The target is a haloacid dehalogenase from Bacillales: MVKAVFFDLFETLITERENGRTIEFGTPDSVSPGPSLGISEELFEREWVARRPGRLNGYFEDYFMVLKDICHTLNIDVDDATLHSLNEKRVSTKLLLYRQIEPNILKLLEELKRRGIKIGLISNCSSEEIHGLFDSALVSFIDELVLSCQVKCSKPHKEIYMLACDKLKVEPSETIFIGDGGANELVGATNAGIKAYRATWFMNRGTKADEFQQIADPMHVLELI

The starting design is a 63-residue minibinder: MEEYERIAEHFPPIGREDLEELIRDGLEAEIAADPEITPDMSPHAISFRLLFKVIKRRRAAAA

The two are predicted to dock like this:
């Protein structure tokens, strides 16, 4: 009997995709921070990507600290006020991801709660990406939040899944994991003893035959419990 | 500066009404009473956890 469902956040409960394109830094109209630091967009992106592990495992506390580290590495002399302004812009941009939650996702979560199924969120994220969750329609449905940047461990490492199970007081065999498959998360869940399913309703990362059952509509998750 | 003031500086800009309730109800006492809040947690991690608890508590009371 399934007692809990774990969800990925990005491209599962919320989406950074709009009209078939990924929104880097929020909306399509977002300006790259590179010019504000006196560097090209390409150089900023290189330094940003290089710091992804530290952003996701909490080595960098927030976007401000990432920017500060980039500036230190490249010998860029900008004041803290500039870095705080860039951080606030990223937070504001990320808030937009939560402004409207797809109705079928809310309907799914409502039905899971009605059935007494616990809902856990396991997300690889940096702290500034989560601010909007607390004012969103999602937050009251979630029984436990497990955020990589806060627990200092990321998917697909087994430890983050085991921690999520411990927090909900469930065994891995009593749970399922739903995610779009980023960060090899479905393999990670499987290695932790959690049956995993690929959510394709926001992003279809393509398929390898025989990997993970694809779920194209949030409401079809109810057929798995 | 007091522990709760450092943590309050890192509260997200969203949830202001819920944040004000938490401050009114004694942030320091809430931290001391929570066995999952440890000294090695960052201010951001503590603030997110506290805000999450307050929001769920407030919305449960409104039902």
């Amino acid at each position: 009997m399934v007692k809990a469902v774990f969800f990925d956040l990005f491209e599962t409960l919320i989406t950074e995709r709009e009209n078939g394109r990924t929104i880097e830094f929020g909306t399509p109209d977002s300006v790259s921070p590179g010019p504000s630091l006196g560097i090209s967009e390409e150089l900023f992106e290189r330094e940003w990507v290089a710091r992804r592990p530290g952003r996701l495992n909490g080595y960098f506390e927030d976007y401000f600290m990432v920017l500060k580290d980039i500036c230190h590495t490249l010998n860029i002399d900008v004041d803290d006020a500039t870095l705080h302004s860039l951080n606030e812009k990223r937070v504001s941009t990320k808030l937009l991801l939560y402004r409207q939650i797809e109705p079928n996702i809310l309907k799914l979560l409502e039905e899971l709660k009605r059935r007494g199924i616990k809902i856990g969120l396991i997300s690889n994220c940096s702290s500034e990406e989560i601010h909007g969750l607390f004012d969103s329609a999602l937050v009251s449905f979630i029984d436990e939040l497990v955020l990589s940047c806060q627990v200092k461990c990321s998917k697909p490492h087994k430890e983050i899944y085991m921690l999520a199970c411990d927090k909900l007081k469930v065994e891995p065999s009593e749970t399922i994991f739903i995610g779009d498959g980023g960060a090899n998360e479905l393999v990670g869940a499987t290695n932790a003893g959690i049956k995993a399913y690929r959510a394709t309703w926001f992003m279809n990362r393509g398929t390898k035959a025989d990997e993970f059952q694809q779920i194209a509509d949030p409401m079809h998750v109810l057929e798995l419990i | 500066m007091e522990e709760y003031e450092r943590i309050a500086e890192h509260f997200p800009p969203i949830g202001r009404e819920d944040l004000e309730e938490l401050i009114r109800d004694g942030l320091e006492a809430e931290i001391a009473a929570d066995p999952e809040i440890t000294p090695d947690m960052s201010p951001h991690a503590i603030s997110f956890r506290l805000l999450f608890k307050v929001i769920k508590r407030r919305r449960a009371a409104a039902a």

The site of interest on the target includes helical residues such as S127, H131, F134, D135 and V139, strand residues E144 and L145, and loop residues E61 and D62. It mixes hydrophobic side chains with acidic ones, and the starting binder cannot be placed reliably on the target. All structures and outcomes here are computed rather than measured. Each design makes substitutions in the best binder so far, the incumbent.

Should the L51V variant with I55R, written L51->V/I55->R, bind worse than the incumbent? Both residues sit in the binder's fourth helix, with no known partners.

Prediction: Yes, worse. The position remains uncertain, so contacts cannot explain the loss.

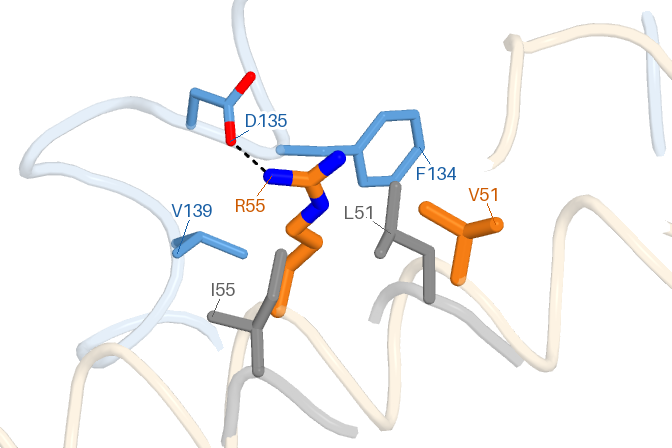
L51->V/I55->R near target F134, D135 and V139, with old side chains gray, new ones orange and target residues blue. Here and below, any dashes link polar atoms that lie close in one sampled model; some don't hold up in repeat predictions, and the text doesn't count them.

Suppose F48->L/F52->K replaces two aromatic rings on that helix with a leucine and a charged lysine. What happens to binding?

Prediction: It probably weakens. No clear interface emerges, and the starting design stays.

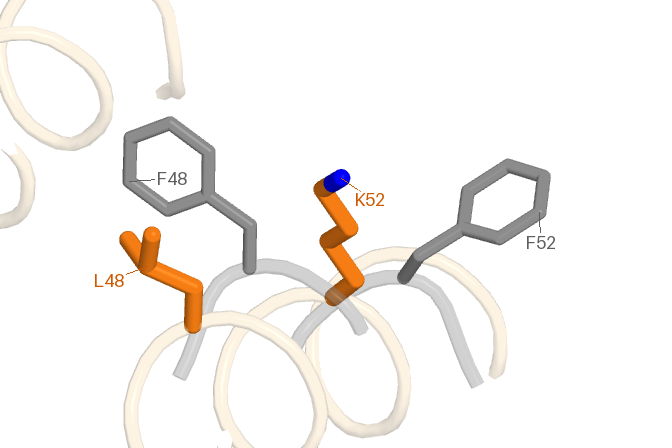
F48->L/F52->K, with the old binder overlaid on the new pose and no target residue close enough to draw.

How does binding shift with A45->T/F52->V, also in the fourth helix?

Prediction: It likely weakens. There are no dependable contacts to read, though both new side chains are beta-branched and may suit a helix poorly.

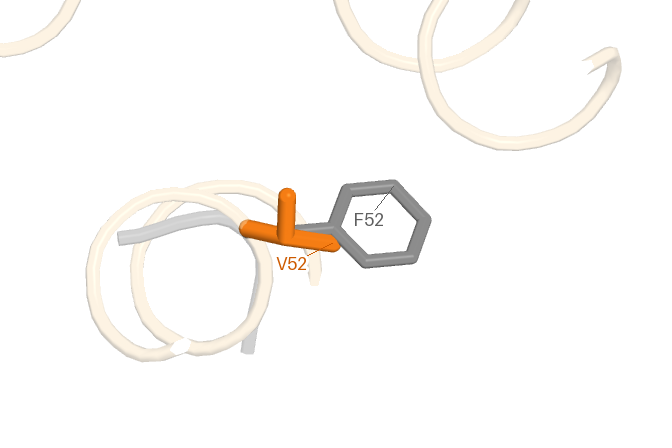
F52->V, with the old binder overlaid on the new pose and no target residue in drawing range.

Is F52->Y/R59->F an upgrade? It adds a hydroxyl to one ring and trades a charge near the helix's end for another ring.

Prediction: No, a downgrade. The binder still has no settled position, leaving the cause open.

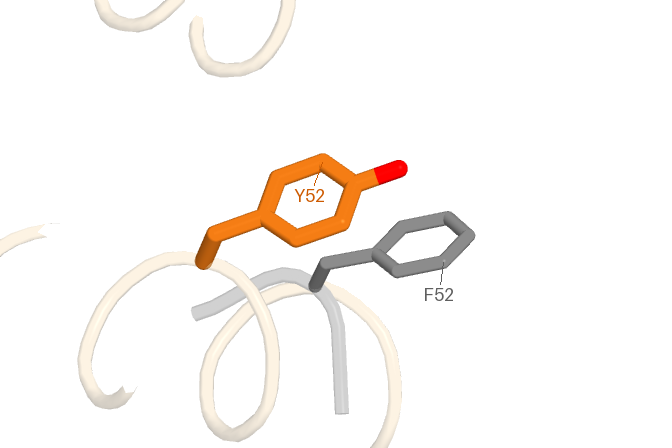
F52->Y, with the old binder superimposed on the new pose and no target residue near enough to show.

Should H44->S/F52->I, which shrinks two fourth-helix side chains, bind worse than the incumbent?

Prediction: Yes, it should bind worse. The model offers no trustworthy contacts to say why.

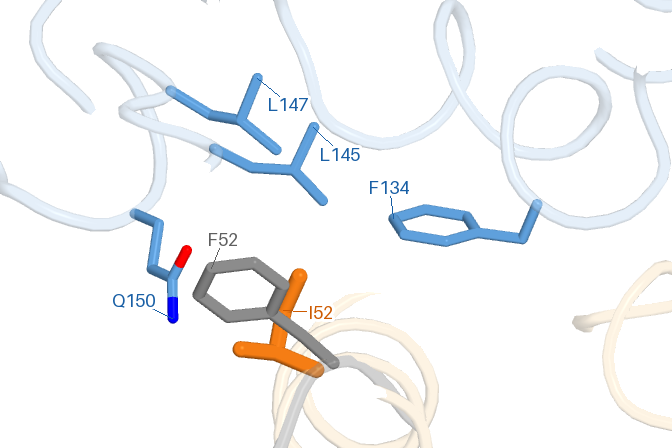
F52->I near target F134, L145, L147 and Q150, with the old binder overlaid on the new pose.

Suppose I14->T/R49->E puts a small polar residue in the second helix and reverses a charge in the fourth. What happens to binding?

Prediction: It probably weakens. Placement stays unresolved, and neither substitution can be singled out.

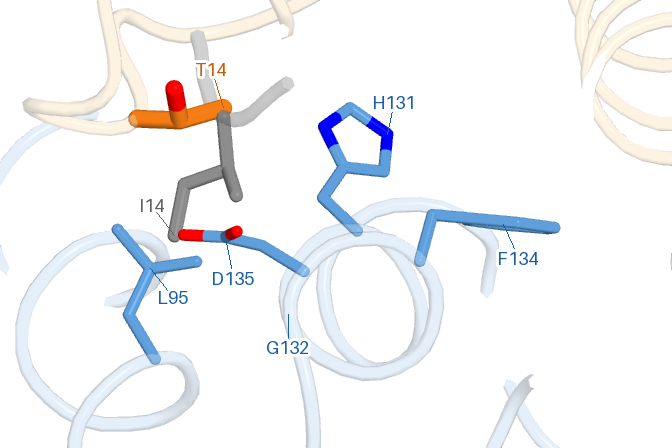
I14->T near target L95, H131, G132, F134 and D135.

How does binding shift if the fourth helix takes on the flexible side chains of F48->K/F52->M?

Prediction: It likely weakens, again without a readable interface. The starting design remains the incumbent.

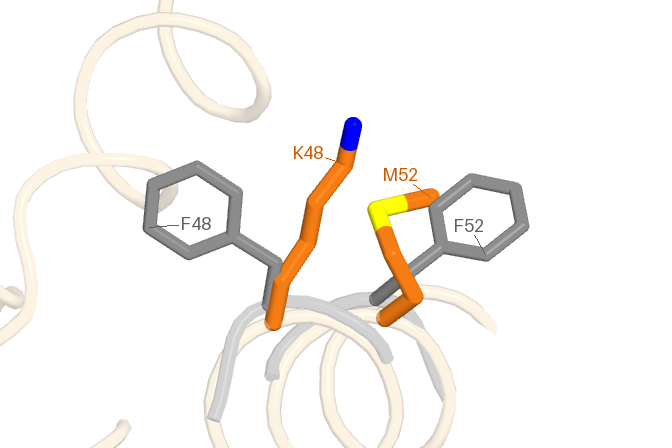
F48->K/F52->M, with the old binder overlaid on the new pose and no target residue close enough to appear.

Is I14->E/G15->A an upgrade? These second-helix neighbors have no established contacts.

Prediction: Yes, a large upgrade, and the new incumbent. The binder now takes a defined position. Its E14 and A15 both make backbone hydrogen bonds to target D135, and A15 rests against target F134.

Alanine favors a helix more than glycine does, so it may steady this segment while offering a methyl group to the ring. The gain comes despite E14 lying near the like charge of D135, and the credit belongs to the pair.

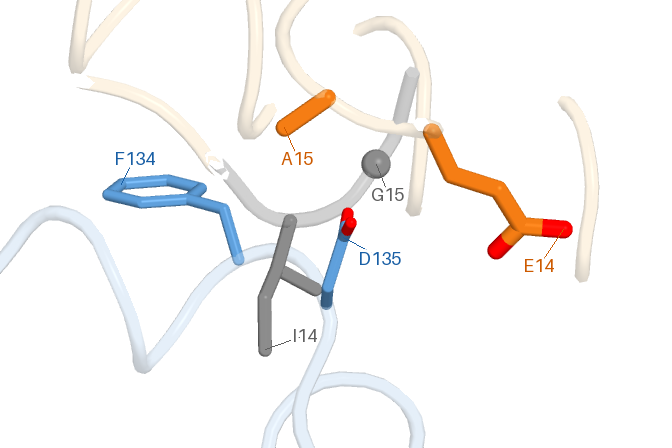
I14->E/G15->A beside target F134 and D135, with the old binder overlaid on the new pose.

Should E36->A/A45->L bind worse than this incumbent? Binder E36, in a loop, grazes target K167, while A45 sits against target Q150.

Prediction: Yes, far worse. The defined placement is lost. Leucine may be too bulky where alanine fits, though removing an acid near a lysine could also matter.

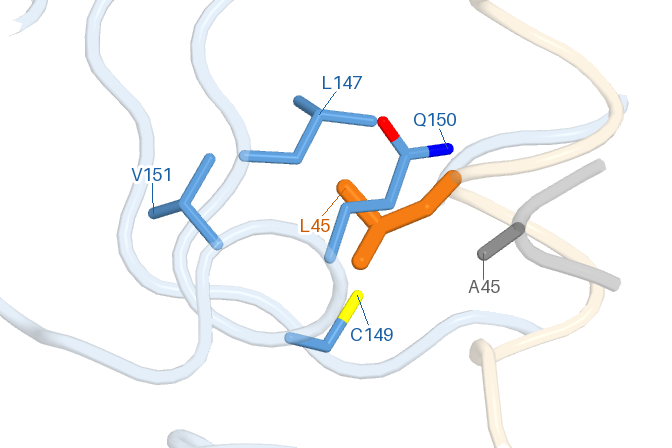
A45->L near target L147, C149, Q150 and V151, with the variant overlaid on the earlier design's pose.

Suppose S42->T/F52->L is introduced. Binder loop residue S42 brushes target E61, and F52 nestles among target F134, V139, I142, D143, E144 and L145. What happens to binding?

Prediction: It probably weakens sharply. The binder's position becomes uncertain. Leucine is hydrophobic too, but plausibly cannot cover the surface that a broad, flat ring does.

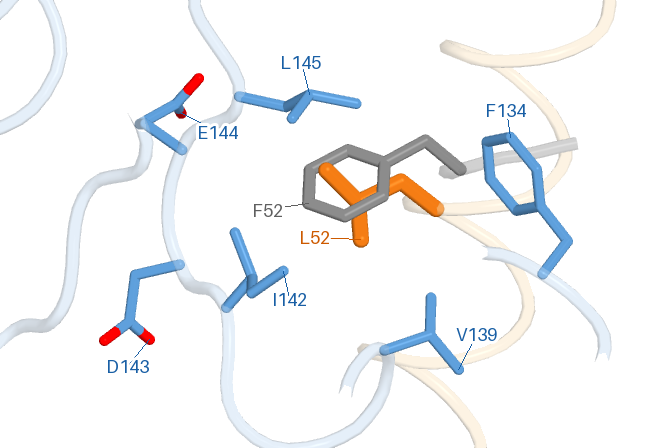
F52->L among target F134, V139, I142, D143, E144 and L145.

How does binding shift with E14->D/F48->D? Binder E14 has its backbone hydrogen bond to target D135, and F48 lies against target S127, I130, H131, F134 and Q150.

Prediction: It likely weakens a great deal. The binder moves, and its D14 keeps no steady contact. D48 hydrogen-bonds to target H131 and touches F134, while binder H10 loses target E88, V91 and H131.

Elsewhere, binder D40 gains a salt bridge to target K152, H44 gains a hydrogen bond to target H131, and E36 approaches the like charge of target E144. The new polar bonds apparently cannot repay the lost packing and backbone bond.

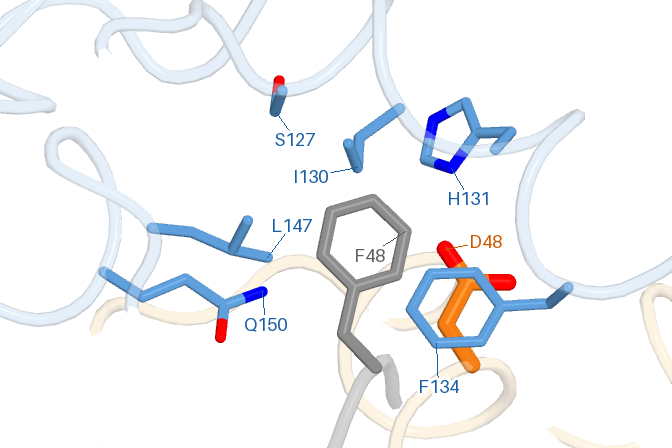
F48->D near target S127, I130, H131, F134, L147 and Q150.

Is P13->D/F52->I an upgrade? Binder P13, in the second helix, lightly touches target D135, and F52 covers the target patch around F134 and V139.

Prediction: No, a steep downgrade, with no reliable placement. Losing the ring is a plausible cause, as is bringing another acid toward target D135.

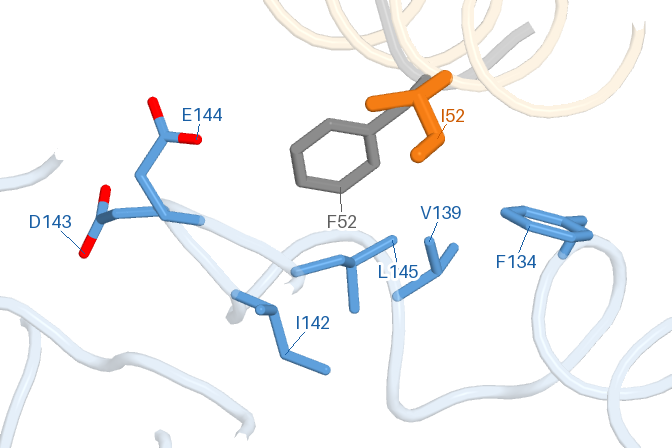
F52->I among target F134, V139, I142, D143, E144 and L145.

Should H44->K/F48->M bind worse than the incumbent? Binder H44 hydrogen-bonds to target E61 and also touches D62 and S127, while F48 occupies the target patch around I130 and F134.

Prediction: Yes, far worse. The model no longer settles on an interface. Lysine looks suited to the nearby acids, but any benefit may be outweighed by exchanging a rigid ring for flexible methionine.

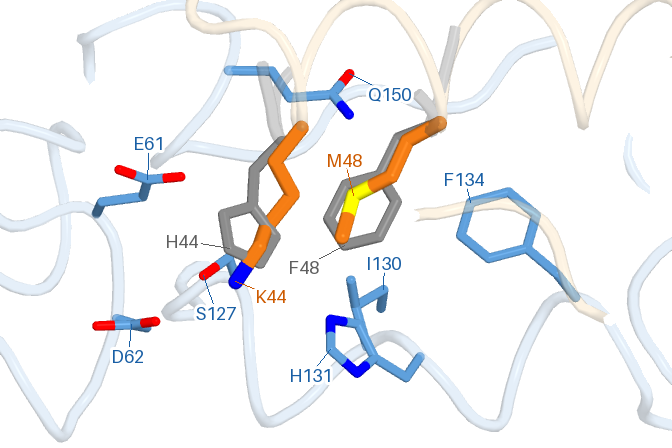
H44->K/F48->M near target E61, D62, S127, I130, H131, F134 and Q150.

Suppose F48->V/L51->A shortens two binder side chains that both lean on target F134. What happens to binding?

Prediction: It probably weakens greatly. The placement is again uncertain, and the smaller residues likely fall short of the hydrophobic surface. The I14->E/G15->A design remains the incumbent.

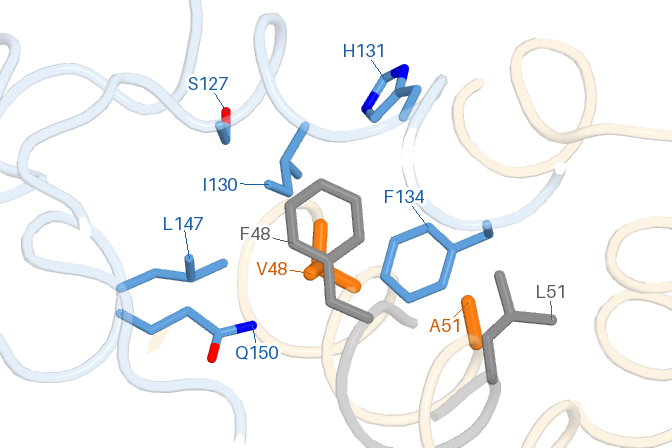
F48->V/L51->A near target S127, I130, H131, F134, L147 and Q150.

How does binding shift with I7->V/H10->L in the first helix? Binder I7 only skims target E61, while H10 hydrogen-bonds to target E88 and contacts V91 and H131.

Prediction: It probably strengthens, and both substitutions carry forward. V7 has no lasting contact, while L10 sits against target E88 and V91. Binder R59 gains a hydrogen bond to the backbone of target I142, and H44 stops touching target S127. Leucine may match the valine and the glutamate's hydrocarbon stem better than histidine does, though its effect is not isolated.

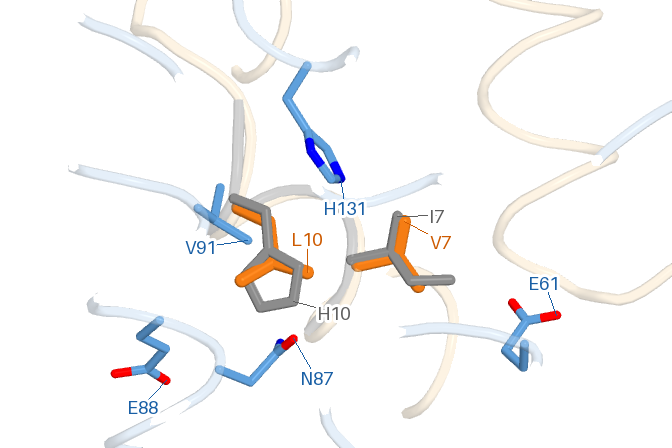
I7->V/H10->L near target E61, N87, E88, V91 and H131.

Is H44->Q/R59->V an upgrade? In the new incumbent, binder H44 hydrogen-bonds to target H131. Binder R59 touches target S140, hydrogen-bonds to the backbones of S140 and I142, and forms a salt bridge with D143, but lies near the target's positive K113.

Prediction: Yes, an upgrade, and it becomes the incumbent. Q44 hydrogen-bonds to target E61, including its backbone, and to S127. V59 keeps only the packing against target S140. Glutamine's amide can both donate and accept hydrogen bonds, which may suit this polar edge. Valine may ease charge repulsion, or its lost bonds may simply be offset by Q44.

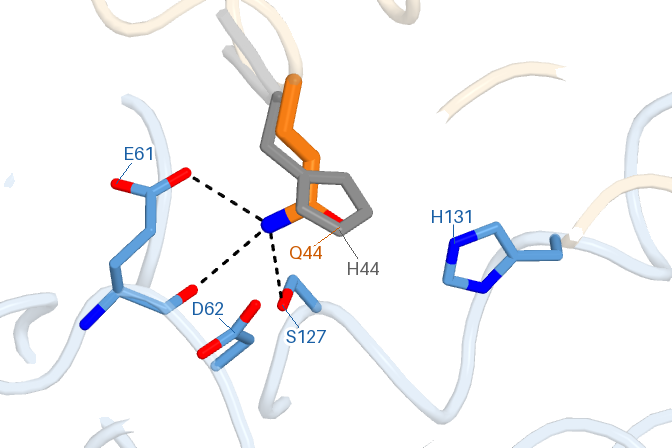
H44->Q near target E61, D62, S127 and H131.

The best design overall carries I7->V/H10->L/I14->E/G15->A/H44->Q/R59->V, has a confidently modelled interface, and is predicted to bind far better than the start: MEEYERVAELFPPEAREDLEELIRDGLEAEIAADPEITPDMSPQAISFRLLFKVIKRRVAAAA

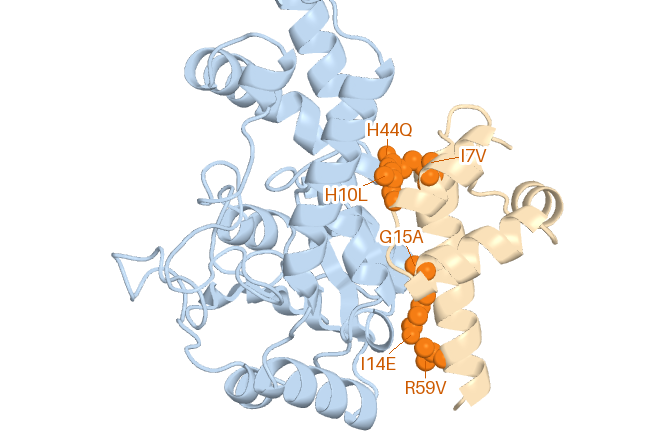
The final complex, with the target pale blue, the binder pale orange and side chains that differ from the start as orange spheres.

What does this target want from a binder? The predictions favor hydrophobic cover around target F134. Phenylalanines at binder positions 48 and 52 supply the broadest packing, supported by F11, L51 and I55. Beside them, the favored pairing is glutamate at 14 and alanine at 15, with backbone hydrogen bonds to target D135. Toward the edges, the predictions favor leucine at 10 against target V91 and neutral, polar glutamine at 44 facing target E61 and S127, accompanied by valines at 7 and 59.

They disfavor every design that replaces F48 or F52, even with another hydrophobic residue, as well as extra bulk at 45 combined with loss of E36, which ends up in a salt bridge with target K167. Because the substitutions come in pairs, these preferences are inferences. Taken together, the predictions favor keeping the aromatic center intact and adjusting the residues around it.